# Fitting a minibinder to GctB

A leucine on one of the target's helices lies where both helices of a small binder come to rest. The target is subunit B of glutaconate CoA-transferase (GctB) from Sulfolobaceae, and the binder has 72 residues.

Target sequence: MKSYNVDYVIKAISTLLEDGELVYIGLNSIPSLIASFMARDLYRKKIRIIGVAEASNPSRVVLSPSTGNPFFVEASPVMITADAFDLAQKGKLDVMFLGPAQIDEETNVNLTMIGNEYHNPKVKLPGGAATAFILPLSRKAILWNLKHSKRSLVRRVDFITGTAKFSNNKVFVVTNLGVLAYNREERKWYLEAIYPFSSYEKVVENTDFEVKRKDSERLIDLTDEDLRFINYMDPYNLRSALETL

Starting binder: ELFKVELDKKGRIHVYLDENINLEDLLAARDRVVALLREHRPEFRDVDLDDLKMYVASILATAVILQYRRNQ

That leucine is target Leu238. The binder also pairs a strand with target Val61 and Leu63, and runs its second helix past Asn28, Ile30 and Pro58. A script picks each round's substitutions and applies them to the best design so far. All structures and outcomes here are computed, with nothing measured at the bench.

## Round 1

Problem: What happens when the binder receives R41M/S58F/L66I?

Solution: The modelled interface deteriorates sharply, and the starting design stays. Binder Arg41 originally hydrogen-bonds to the backbone of target Pro65, Ser58 bonds to Asn28, and Leu66 nestles against Leu33, Val52, Ala53 and Pro58. The variant cannot be placed reliably, so the culprit is unknown.

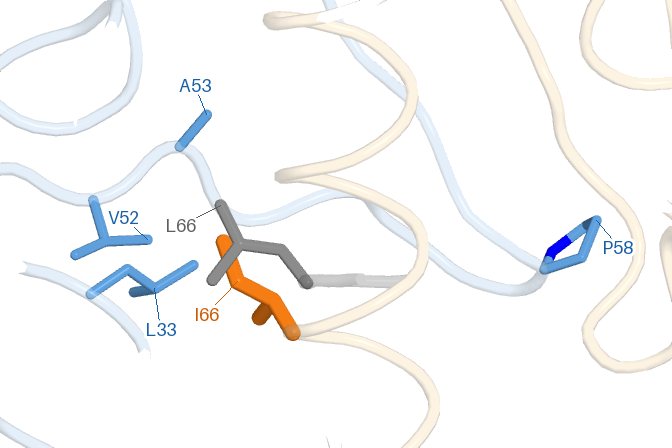
L66I is shown with the old side chain gray, the new one orange, and target Leu33, Val52, Ala53 and Pro58 blue. The close-ups each come from a single predicted structure, whose polar contacts are dashed; only those that persist from model to model count as bonds in the text.

## Round 2

Problem: How does R12W/N20V/L66Y fare?

Solution: The predicted effect is negative, and the set is dropped. Binder Arg12 starts out against target Val62, while Asn20 makes a hydrogen bond to Tyr236 that a valine side chain cannot. Tyrosine may fit poorly in Leu66's place, but there is no dependable pose to check.

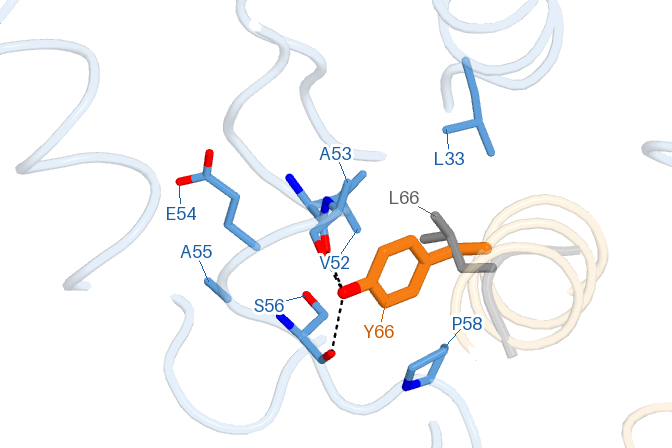
L66Y is shown with target Leu33, Val52, Ala53 and Pro58.

## Round 3

Problem: What does L26F/Y55E/Y68L do?

Solution: The modelled interface improves, and all three substitutions carry forward. In the binder's first helix, Phe26 keeps target Leu238 and adds Ala241. In the second, Leu68 keeps Pro235 and adds Tyr236. Glu55 only grazes the target, where tyrosine lay against Asn28, Met113, Leu125 and Pro126. The added packing may outweigh that loss, though no substitution is tested alone.

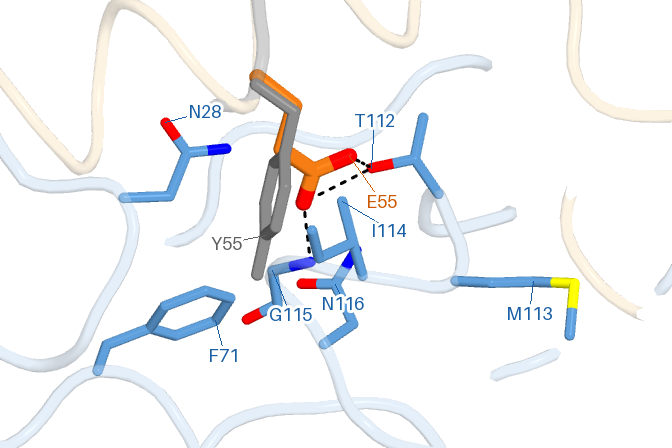
Y55E is shown with target Asn28, Thr112, Met113 and Ile114.

## Round 4

Problem: What follows from S58Q/A61I in the binder's second helix?

Solution: The pair is predicted to stabilize the complex and joins the best design so far. Ser58 simply bonded to target Asn28, whereas the longer Gln58 bonds to the Ile30 backbone and touches Asn28, Ile30, Trp144 and Leu242. Binder Ile61 keeps alanine's contact with Ile30 and reaches Leu238 and Leu242. Together they probably fill space that the small residues left open.

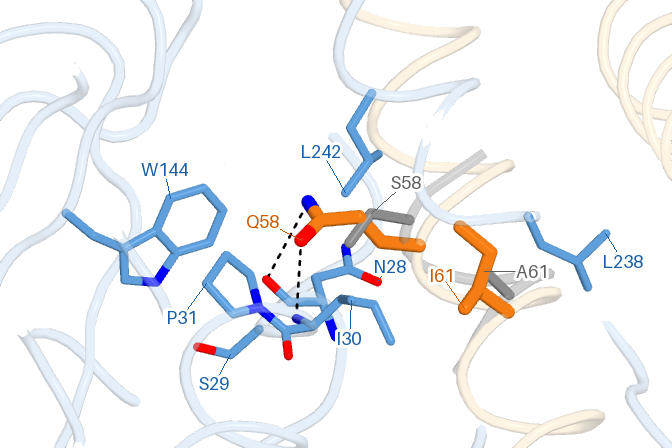
S58Q/A61I is shown with target Asn28, Ile30, Trp144, Leu238 and Leu242.

## Round 5

Problem: How does the same helix take D50I/A63L?

Solution: The variant is expected to be a weaker binder and is set aside. Binder Ile50 touches target Leu245, as aspartate did. Leu63 presses on target Arg60 and Val61, where alanine made little contact. This extra packing does not explain the decline.

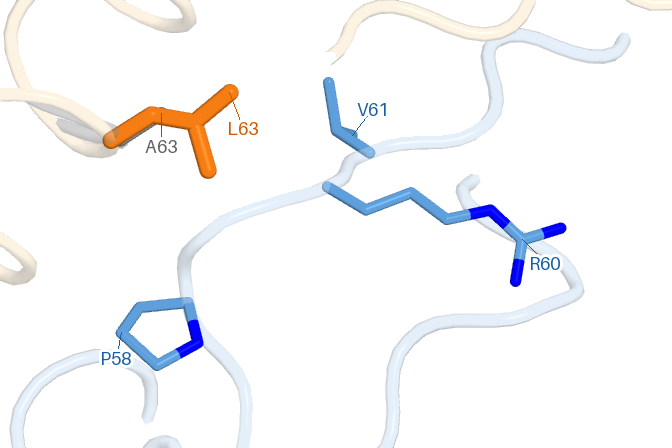
A63L is shown with target Pro58, Arg60 and Val61.

## Round 6

Problem: What does L23R do on its own?

Solution: It is predicted to be harmful, so Leu23 stays. This first-helix leucine rests on target Leu238. Arginine instead hydrogen-bonds to Ser240, and the binder shifts. A polar bond seems poor compensation for losing a snug hydrophobic contact.

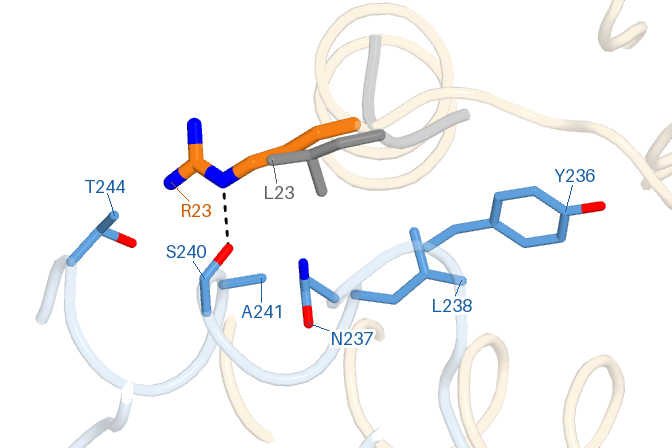
L23R is shown with target Leu238, Ser240 and Ala241.

## Round 7

Problem: Where does I21F/E55V lead?

Solution: The modelled interface deteriorates, and neither is kept. In a binder loop, Phe21 makes fuller contact with target Tyr236 and Leu238 than isoleucine does. Val55 still touches Leu125 but lacks the hydrogen bond that Glu55 by now makes to target Asn28, a plausible cost.

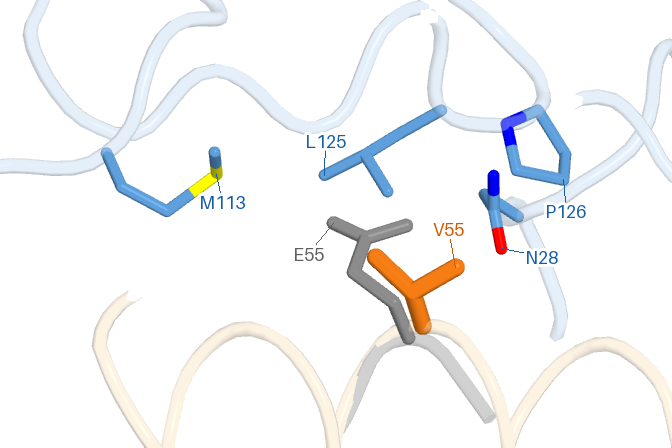
E55V is shown with target Asn28, Met113, Leu125 and Pro126.

## Round 8

Problem: What comes of N22Y/E43V/Q67N?

Solution: The trio is predicted to destabilize the complex and is discarded. In the binder's loops, Tyr22 gains target Tyr236 and Val43 keeps Val123. Asn67, one carbon shorter than glutamine, all but loses target Ser59, so reach may matter here.

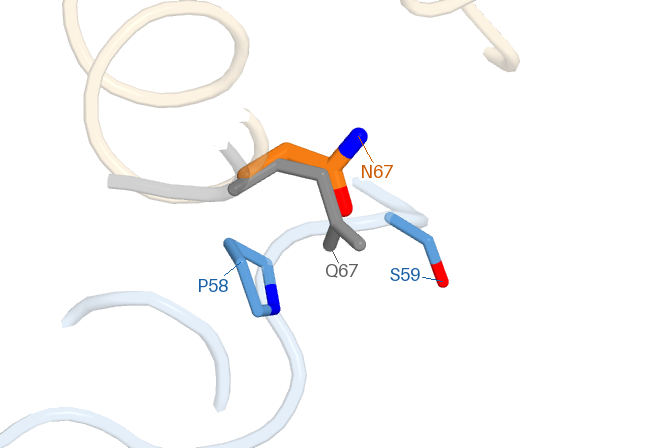
Q67N is shown with target Pro58 and Ser59.

## Round 9

Problem: How does the design respond to R30L/I59L?

Solution: The pair is predicted to be harmless but brings no clear gain, so it is not adopted. Binder Leu30 meets target Leu245, where arginine hardly reached the surface. Binder position 59 keeps target Asn28 and trades Pro126 for Leu27 and Phe71, apparently an even exchange.

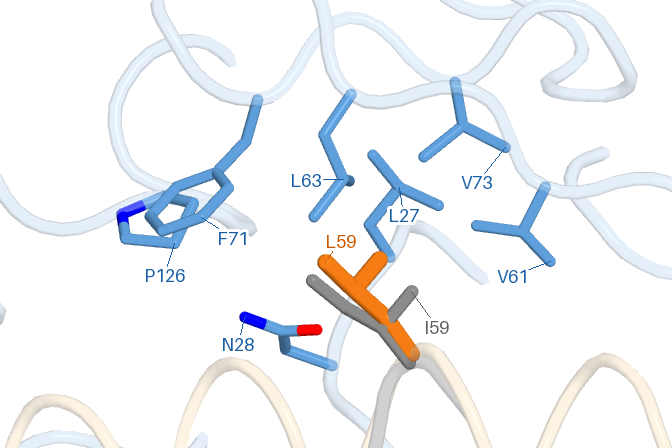
I59L is shown with target Leu27, Asn28, Phe71 and Pro126.

## Round 10

Problem: What is the effect of R41F/R70V?

Solution: The predicted effect is strongly negative, and both arginines stay. Binder Arg41 bonds to the backbone of target Ser64, and Arg70 to that of Ser56. Neither new side chain can donate a hydrogen bond, which may be why no trustworthy pose emerges.

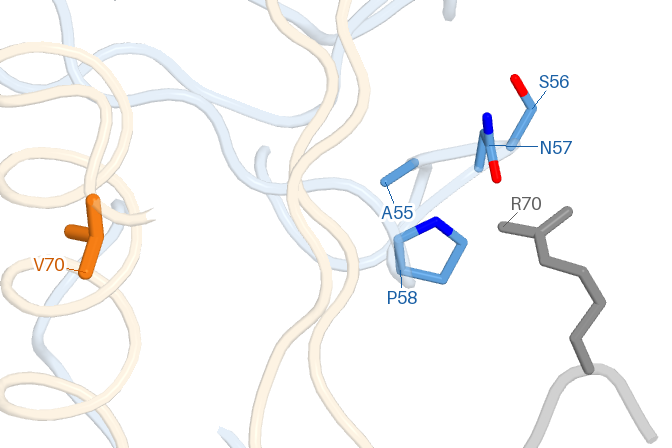
R70V is laid onto the earlier design's pose beside target Ser56 and Pro58.

## Round 11

Problem: What does L68R alone change?

Solution: It is predicted to be helpful and enters the best design so far. Arg68 lies against target Pro235 just as leucine did, so local contacts do not explain the gain. Elsewhere, binder Ile59 picks up target Leu63 and Phe71, and Leu66 picks up Phe37, suggesting that the helix settles a little differently.

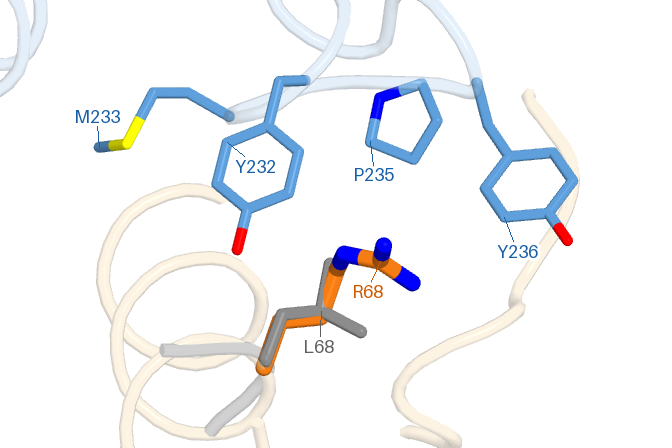
L68R is shown with target Tyr232, Met233, Pro235 and Tyr236.

## Round 12

Problem: How does V33D/I61E turn out?

Solution: It is predicted to destabilize the complex greatly, leaves the pose uncertain, and is rejected. Binder Val33 only brushes target Leu63, but Ile61 sits among Ile30, Leu238 and Leu242. Burying a charge among those hydrocarbons is probably costly, although Asp33 may contribute too.

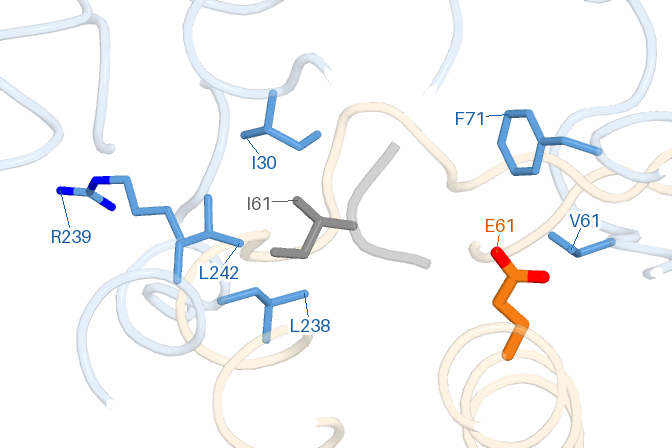
I61E is laid onto the earlier design's pose near target Ile30, Leu238 and Leu242.

## Round 13

Problem: What happens with N20F/E55H/R68Y?

Solution: This is expected to be a much weaker binder, and nothing carries forward. Binder Phe20 loosens the contact with target Tyr236, while Tyr68 keeps Pro235. His55 leaves target Asn28 and Leu125 for Phe71. As in round 7, losing the bond to Asn28 may be part of the damage.

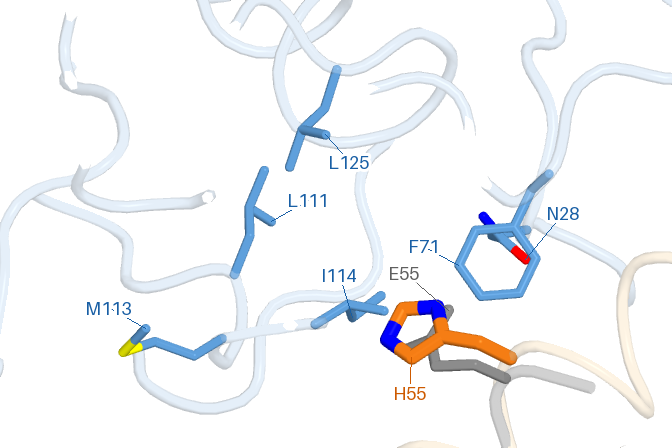
E55H is shown with target Asn28, Phe71 and Leu125.

## Round 14

Problem: Where does R30K/Q58A/L66F take the design?

Solution: The modelled interface deteriorates badly, and the set is dropped. Binder Ala58 loses glutamine's hydrogen bonds to the backbone of target Asn28 and Ile30. Phe66 gives up target Leu33 and Phe37 for Val52, Glu54 and Ser56. Both seem likelier causes than binder Lys30, at a position that was already peripheral.

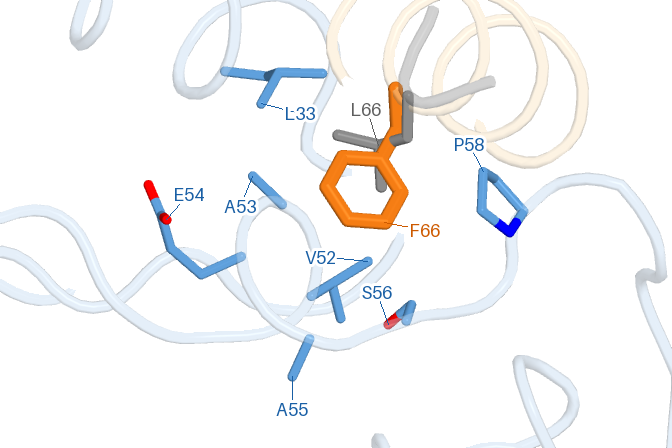
L66F is shown with target Leu33, Val52, Ala53, Glu54, Ser56 and Pro58.

## Round 15

Problem: What results from N22D/L52E/I61E?

Solution: The set is predicted to be very harmful and is discarded, with no credible pose. Binder Asn22 and Leu52 only skim the target, while Ile61 is well packed. Its replacement by glutamate, shared with round 12, is the leading suspect, though again it is not isolated.

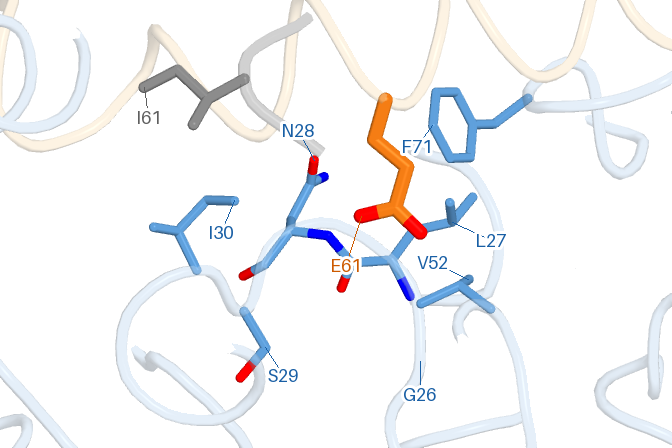
I61E is laid onto the earlier design's pose with target Asn28, Ile30, Val52 and Phe71.

## Round 16

Problem: How does I13W/Q67V fare?

Solution: The predicted effect is negative, and neither is retained. On the binder's strand, Trp13 preserves the backbone bond to target Leu63 and adds packing against it. Val67 keeps target Ser59 and adds Pro58. Binder Arg41 and Ile59 both lose Leu63, so the bulky tryptophan may displace its neighbours.

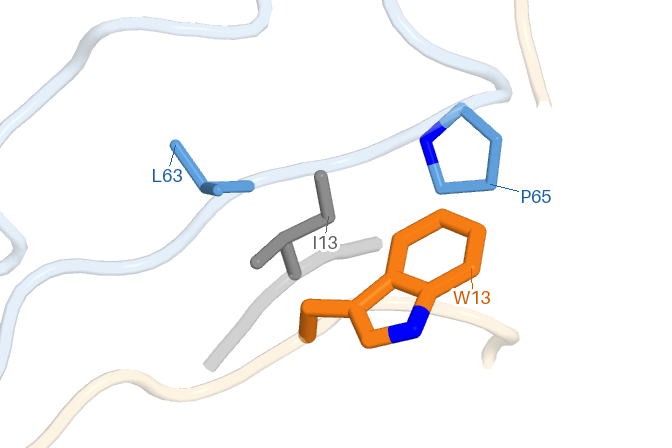
I13W is shown with target Leu63 and Pro65.

## The resulting design

Best sequence overall: ELFKVELDKKGRIHVYLDENINLEDFLAARDRVVALLREHRPEFRDVDLDDLKMEVAQILITAVILQRRRNQ

This design, from round 11, carries L26F/Y55E/S58Q/A61I/Y68R. Its interface is modelled with confidence, and it is expected to be a much stronger binder than the starting design.

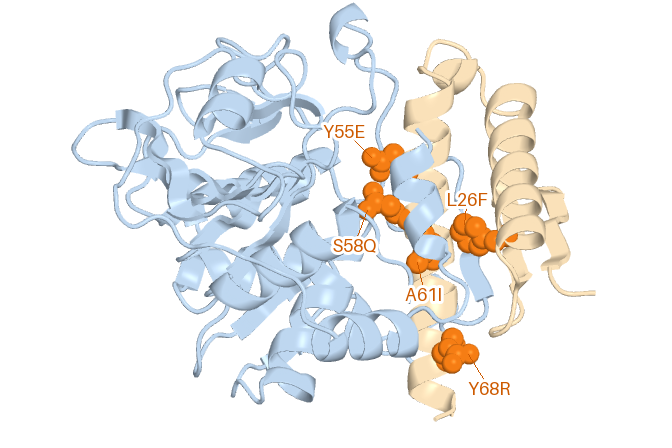
The whole final complex is shown with the target pale blue, the binder pale orange, and side chains that differ from the start as orange spheres.

## What this target wants

The predictions favor a binder whose second helix carries much of the interface, supported by a strand paired with target Val61 and Leu63. They favor hydrophobic side chains around target Leu238, supplied by binder Leu23, Phe26 and Ile61. Leucine also appears to suit binder position 66, against target Leu33, Phe37, Ala53 and Pro58, although its alternatives are only tested in combination.

Polar residues are favored where they reach a partner: binder Glu55 at target Asn28, Gln58 at the backbone of Asn28 and Ile30, and Arg41 and Arg70 at the backbone of Leu63 and Ser56. At binder position 68, arginine is preferred to leucine.

The predictions argue against charges at binder positions 23 and 61, and against stripping away those hydrogen bonds. Bulk alone is a poor guide: variants with larger side chains at binder positions 13, 21 and 63 gain local packing yet are expected to bind more weakly.